# Editing a minibinder against a DapH/DapD/GlmU-related protein

The target is a bacterial DapH/DapD/GlmU-related protein, or possibly one domain of it. Its binding site spans several strands and adjoining loops, mixing nonpolar side chains, basic side chains and exposed backbone.

Target sequence: MNIGSRTALGPGTKILTANHDLSDPLQRAGAVIHQGVTIGKGCWIGANVTILPGVTIADGSVIGAGAVITKDTPPHSLSAGVPAVKIKDLPR

Starting 85-residue binder: SMLREAQRIVIEGVAEEKDKPRLIGYAERMVSVVENEKSRAKKAEQLLGIYNQMRAEFKSPDDQLAIDIAYDMGMTMVFGVVIDN

Modelled complex:
Amino acid sequence: MNIGSRTALGPGTKILTANHDLSDPLQRAGAVIHQGVTIGKGCWIGANVTILPGVTIADGSVIGAGAVITKDTPPHSLSAGVPAVKIKDLPR
Amino acid sequence: SMLREAQRIVIEGVAEEKDKPRLIGYAERMVSVVENEKSRAKKAEQLLGIYNQMRAEFKSPDDQLAIDIAYDMGMTMVFGVVIDN
Repeated sequence: MNIGSRTALGPGTKILTANHDLSDPLQRAGAVIHQGVTIGKGCWIGANVTILPGVTIADGSVIGAGAVITKDTPPHSLSAGVPAVKIKDLPR
Repeated sequence: SMLREAQRIVIEGVAEEKDKPRLIGYAERMVSVVENEKSRAKKAEQLLGIYNQMRAEFKSPDDQLAIDIAYDMGMTMVFGVVIDN
């Protein structure tokens, strides 16, 4: 896991870095797979955000409180919701 | 400060144009609370008061989104983690 400078993380935010292989229909919680999270520079991550394994949060991302980040976020953007989607571009 | 810069970016990117000057004024009051109050409990109380005033005054969805994020940013400075290298 890597977190860039000038980034703030809200209280209660969780960064998840482990998952399970799903390929066995008789045991969906299979072998543990470790997938890192990268958080860029100058990000503002709100309170109680959940970031799923393998996600990159690009530089200048603002994440609304309570969001679940299931995919990479674009730079200099506001993303929110469950699952999170980009809802605005932000000024550089 | 990081808080001032972040709140201005969000207000400029999200809020209705006509409302930006007054919203920026409210955001500066939040910055003052974060910078000048000594107690985390008092910071939280005063930030919530400013937030409630903003939500009562500005009713458009875009303004309320900017307000919610600006408030969350203020609370993150009080209770969150800041990476300063």

The binder's first and fourth helices cover the target's Trp44, Val62 and Leu78, while a short binder strand pairs with the target's backbone between Arg6 and Leu9. All structures and changes in binding described here are computer predictions, not measurements.

## Q53E+G74A

With Q53E+G74A, the candidate ranks better than the starting design and becomes the running best. Neither position holds a steady target contact before or after, although the binder's Thr76 now reaches the target's Ala8. Alanine favors a helix more than glycine does, so Ala74 may steady helix 4, but its effect cannot be separated from that of Glu53 in helix 3.

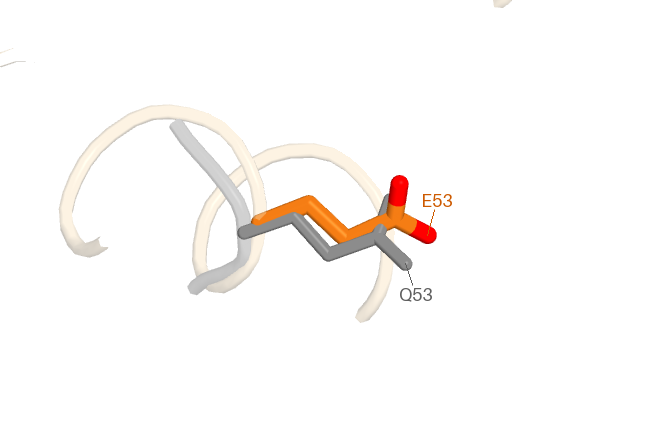
Q53E, with no target residue near enough to draw; close-ups show old side chains in gray, new ones in orange and target residues in blue. The close-ups each come from a single predicted structure, whose polar contacts are dashed; the description keeps to bonds found in a majority of the models.

## L3F+L65E+I69V

Predicted affinity decreases sharply with L3F+L65E+I69V. The binder's Phe3 still meets the target's Trp44, and Glu65 and Val69 still meet its Leu78, with Glu65 also touching Ile87. Since the contacts survive, their quality may be at fault: glutamate brings a charge to a nonpolar patch, and valine offers less surface than isoleucine.

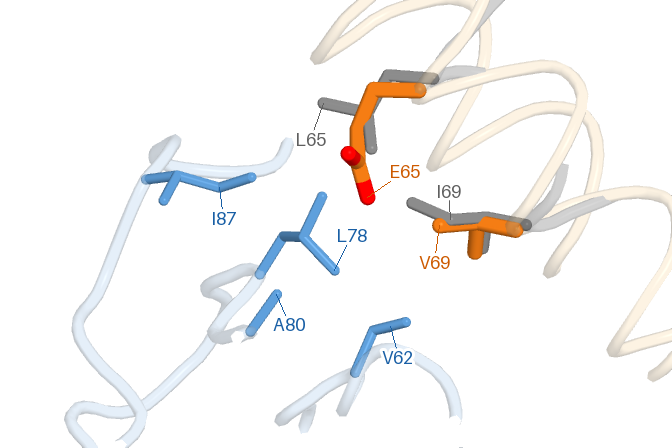
L65E+I69V beside the target's Val62, Leu78, Ala80 and Ile87.

## E5D

E5D leaves the ranking essentially unchanged, and the running best stands. In helix 1, the binder's Glu5 forms a salt bridge with the target's Arg6, whereas the shorter aspartate makes no steady contact. That bridge appears to contribute little.

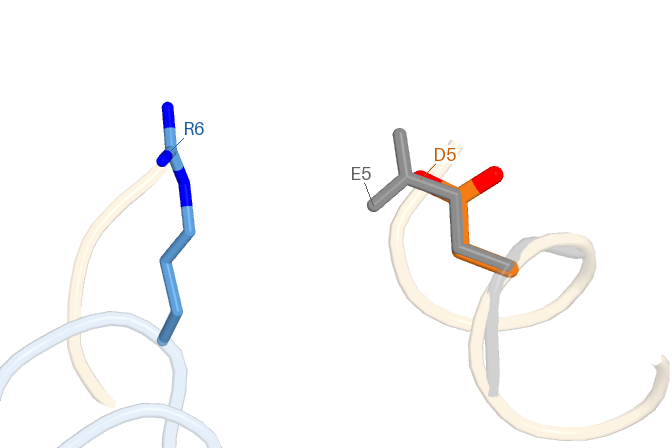
E5D beside the target's Arg6.

## E5R+G80R

The E5R+G80R candidate ranks far worse. It has no reliably modelled pose, so only the old contacts offer clues. The binder's Arg5 could repel the target's Arg6, and Arg80 may crowd a loop where glycine just skims the target's Leu9, Gly10 and Pro11.

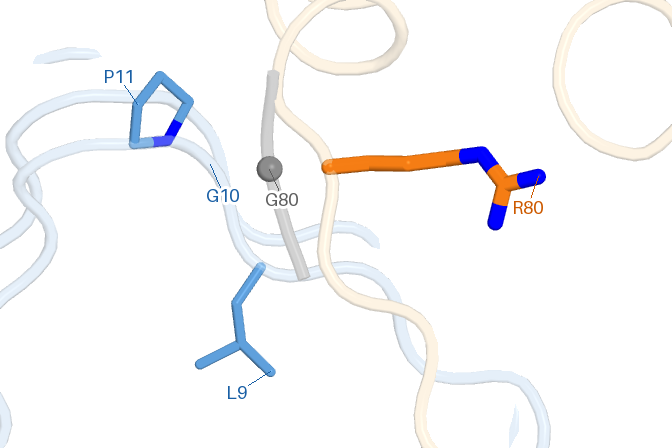
G80R beside the target's Leu9, Gly10 and Pro11.

## M73Q

M73Q decreases predicted affinity. The binder's Met73, in helix 4, lies against both Trp44 and Val62 of the target, while glutamine keeps only Trp44. This single edit suggests that the pocket prefers a flexible nonpolar chain to a polar amide of similar length.

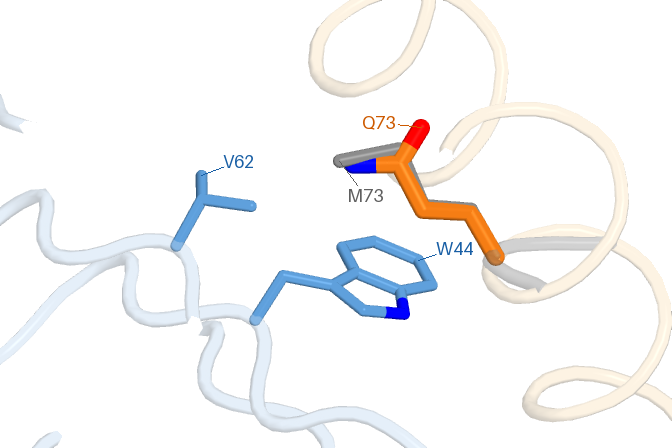
M73Q beside the target's Trp44 and Val62.

## L65A+M73F

Combining L65A+M73F gives a much worse ranking. The model cannot place this binder with confidence. Alanine would withdraw most of the side chain that meets the target's Leu78, and a rigid phenyl ring may fit poorly against its Trp44 and Val62. Either edit could be responsible.

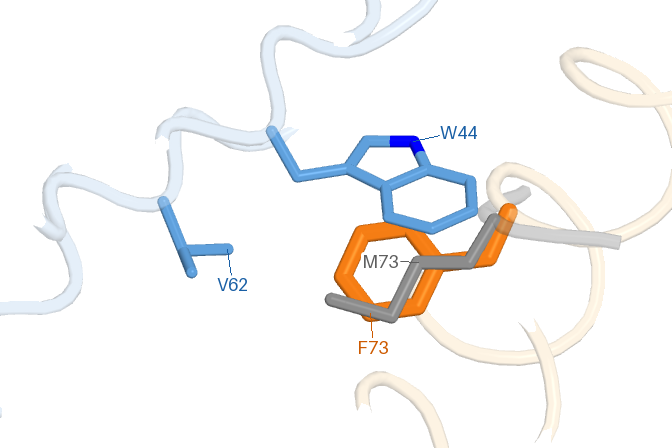
M73F beside the target's Trp44 and Val62.

## V14I+M73D+M77I

For V14I+M73D+M77I, predicted affinity decreases steeply. No dependable pose emerges. Both binder methionines previously rested on the target's Trp44, so a charge at 73 and a branched chain at 77 plausibly disrupt that packing. The binder's Val14 only grazed the target's Leu78, Lys88 and Leu90, and the effect of enlarging it is unknown.

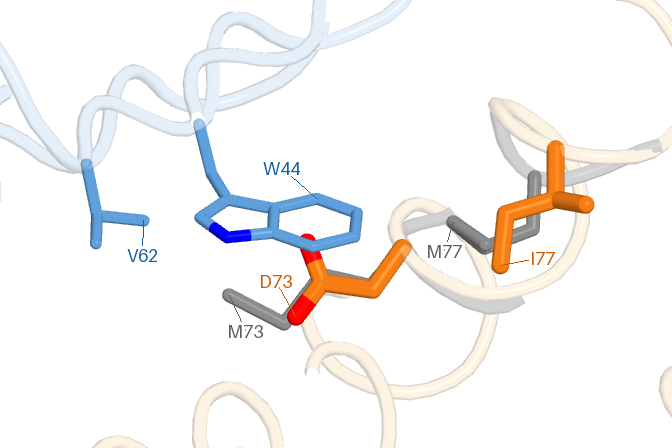
M73D+M77I, laid onto the earlier design's pose, beside the target's Trp44 and Val62.

## V31T+I69N+V81K

V31T+I69N+V81K also ranks far below the running best. Its placement on the target is uncertain. All three edits make nonpolar binder positions polar: Val31 in helix 2 had no steady target contact, Ile69 covered the target's Leu78, and Val81 paired through its backbone with the target's Leu9. Both the fold and the interface could suffer.

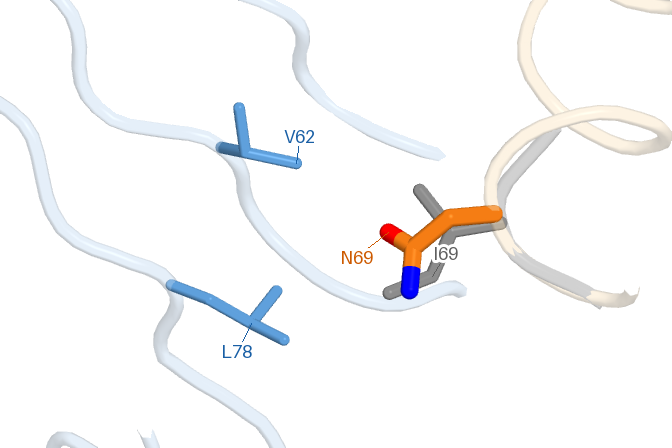
I69N, laid onto the earlier design's pose, beside the target's Val62 and Leu78.

## A70I

A70I increases predicted affinity and joins Q53E+G74A in the running best. Neither alanine nor isoleucine at this helix 4 position steadily touches the target. The new contacts arise in helix 1, where the binder's Glu12 meets the target's Pro91 and Val14 meets its Lys88. The larger side chain may improve packing within the binder and so adjust how the helices sit.

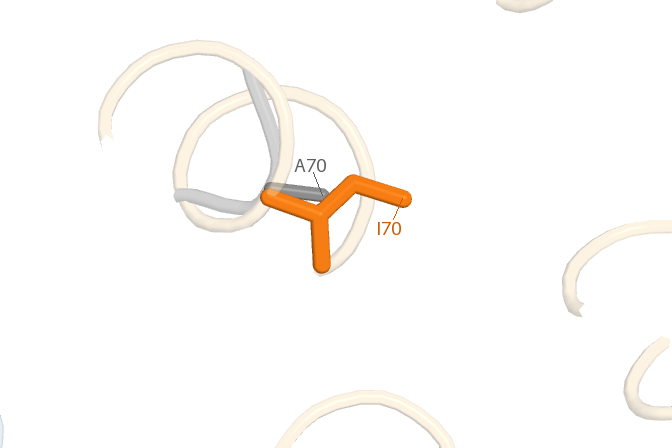
A70I, with no target residue near enough to draw.

## E12M+L65F+D84E

With E12M+L65F+D84E, the ranking is far worse. The binder's Phe65 adds the target's Ala80 to its contacts with Leu78 and Ile87, but Met12 hardly reaches the target's Pro91, and Glu84 loses the salt bridge that Asp84 made with its Arg6. The binder's Val14 and Asp62 also release the target's Lys88. A broader contact in one place can thus accompany losses across the site.

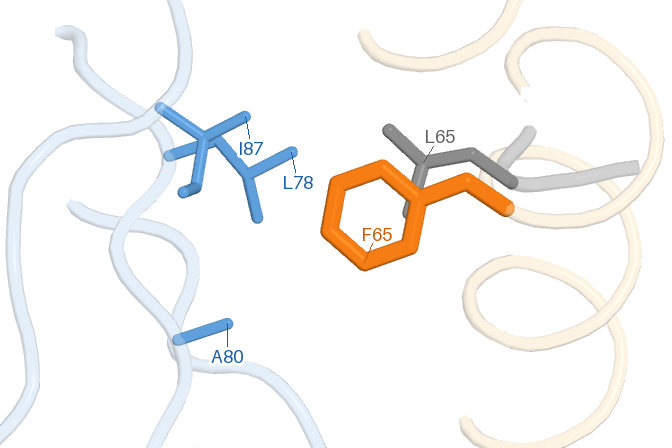
L65F beside the target's Leu78, Ala80 and Ile87.

## A6G+I9R+V81I

The A6G+I9R+V81I candidate ranks better, and all three edits are carried forward. The binder's Ile9 lay against the target's Leu90, whereas Arg9 hydrogen-bonds to the backbone of its Gly60 and Pro91. Arginine's reach and hydrogen-bond donors suit exposed loop carbonyls. The binder's Gly6 largely gives up contact with the target's Trp44, and Ile81 preserves the strand pairing.

Elsewhere, the binder's Met2 gains the target's Thr7 and Ala8, Thr76 trades the target's Trp44 for Leu9, and Phe79 eases off its Pro11. The arginine bonds are a plausible source of the gain, but no candidate isolates them.

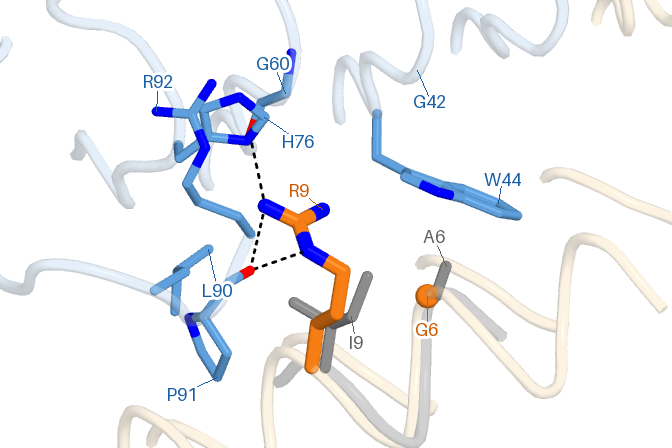
I9R+A6G among target residues including Trp44, Gly60, Leu90 and Pro91.

## M2W+R9S+I81M

M2W+R9S+I81M brings a large decrease in predicted affinity. The binder's Met2 touched the target's Arg6, Thr7, Ala8 and Trp44, but the bulkier tryptophan retains only Arg6. Ser9 loses the loop hydrogen bonds, presumably because it is too short, while Met81 keeps the backbone pairing.

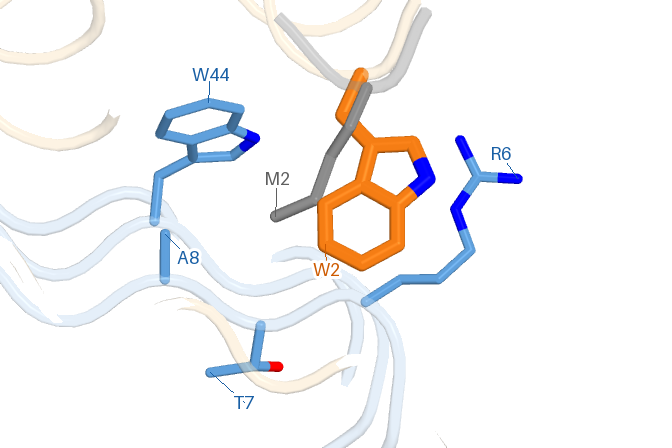
M2W beside the target's Arg6, Thr7, Ala8 and Trp44.

## S1L+E5S+I81T

S1L+E5S+I81T ranks much worse. The binder loses Ser1's glancing contact and Glu5's salt bridge with the target's Arg6, while Thr81 still pairs with the target's Leu9. Because E5D lost that bridge without penalty, the contacts do not explain so large a drop. A less hydrophobic side chain at 81 may contribute.

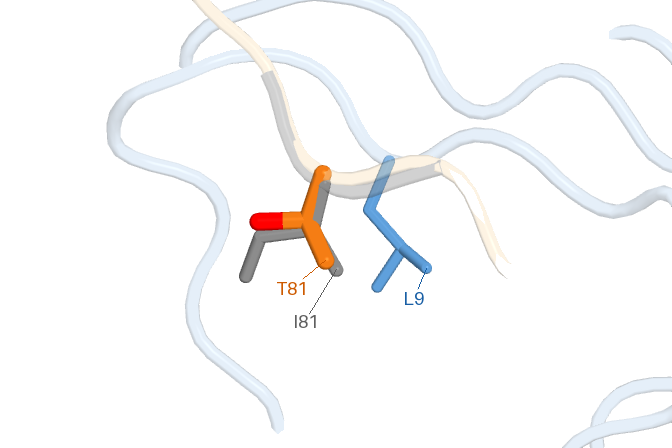
I81T beside the target's Leu9.

## E5V+R9E

Predicted affinity decreases with E5V+R9E. The binder's Val5 cannot form the bridge to the target's Arg6, and Glu9 merely brushes its Leu90 and Pro91. A carboxylate cannot donate hydrogen bonds to backbone carbonyls, which makes position 9 the likelier cause, given the neutral result of E5D.

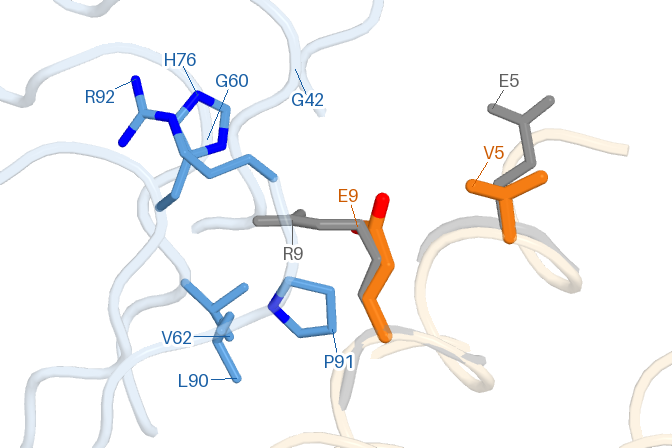
R9E+E5V with target residues including Gly60, Val62, Leu90 and Pro91.

## G13A+I81K+I83Y

The ranking for G13A+I81K+I83Y is far worse. The binder's Ala13 settles against the target's Leu90, Tyr83 adds side-chain contacts with its Thr7 and Leu9, and the strand pairing survives. However, the binder's Arg9 loses its bond to the target's Gly60, and Val14 and Asp62 lose its Lys88. The added methyl at 13 may push helix 1 outward, or Lys81 may suit the strand poorly.

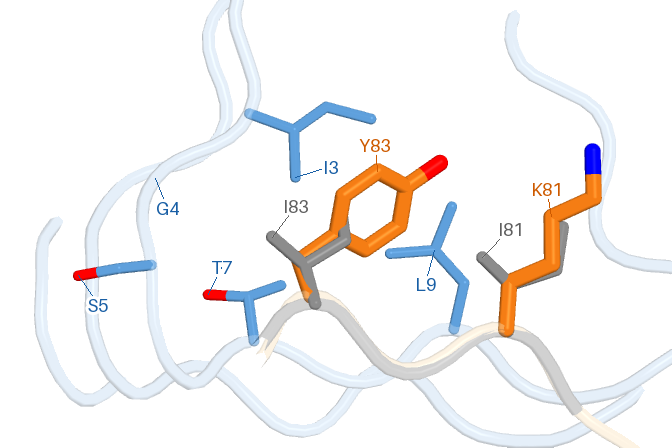
I83Y+I81K beside the target's Ile3, Gly4, Ser5, Thr7 and Leu9.

## D72A+F79Y

D72A+F79Y decreases predicted affinity substantially. The binder's Asp72 sat against the target's Gly46 and hydrogen-bonded to the backbone of Ala47, and alanine does neither. Tyr79, like phenylalanine, scarcely touches the target's Pro11. The binder's Arg9 shifts from the target's Gly60 and Pro91 to Arg92, and Val10 leaves its Val62, suggesting that Asp72 helps hold the pose.

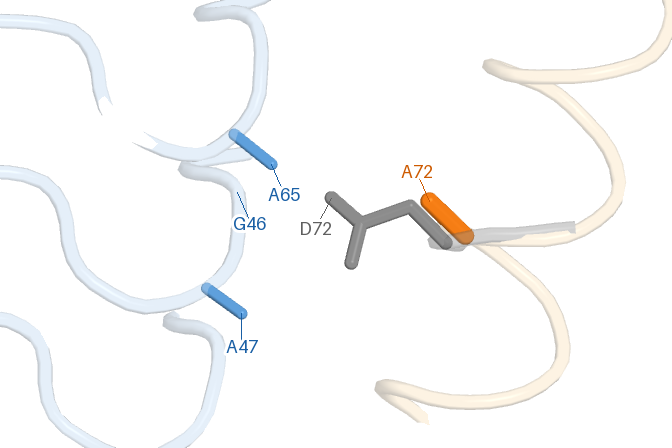
D72A beside the target's Gly46, Ala47 and Ala65.

## What this target wants from a binder

The overall best design carries A6G+I9R+Q53E+A70I+G74A+V81I. It ranks far better than the start and has a confidently predicted interface.

Final sequence: SMLREGQRRVIEGVAEEKDKPRLIGYAERMVSVVENEKSRAKKAEQLLGIYNEMRAEFKSPDDQLAIDIIYDMAMTMVFGIVIDN

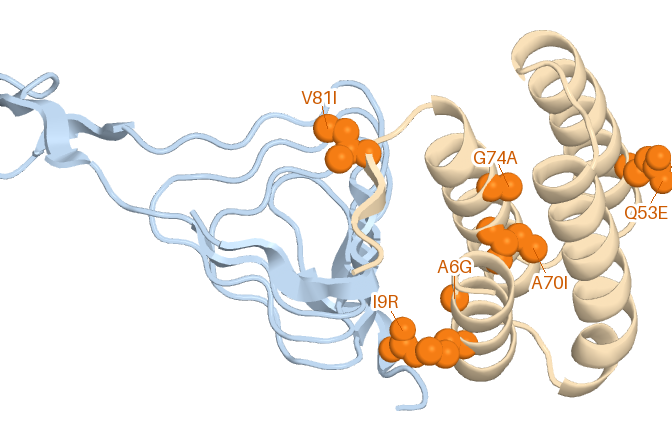
The final complex, with the target in pale blue, the binder in pale orange and side chains that differ from the start as orange spheres.

The predictions favor nonpolar cover for the target's Trp44, Val62 and Leu78, supplied by the binder's Met2, Leu3, Val10, Leu65, Ile69, Met73 and Met77. Methionine at 73 has the most direct support, since most other positions changed only in combination. Isoleucine at 70 helps, apparently indirectly.

Around this core, the favored binder has a long hydrogen-bond donor at 9 for the target's Gly60 and Pro91, an acceptor at 72 for its Ala47, and an acid at 62 for its Lys88. Isoleucines at 81 and 83 line the strand that pairs with the target's backbone, while the salt bridge from binder position 5 seems optional.

The predictions argue against polar replacements in the nonpolar patch or at binder position 81, and against stripping the hydrogen-bonding groups from 9 and 72. They also suggest caution with bulky rings at 2, 3, 65, 73 and 83, each of which appeared only in a candidate that ranked far worse.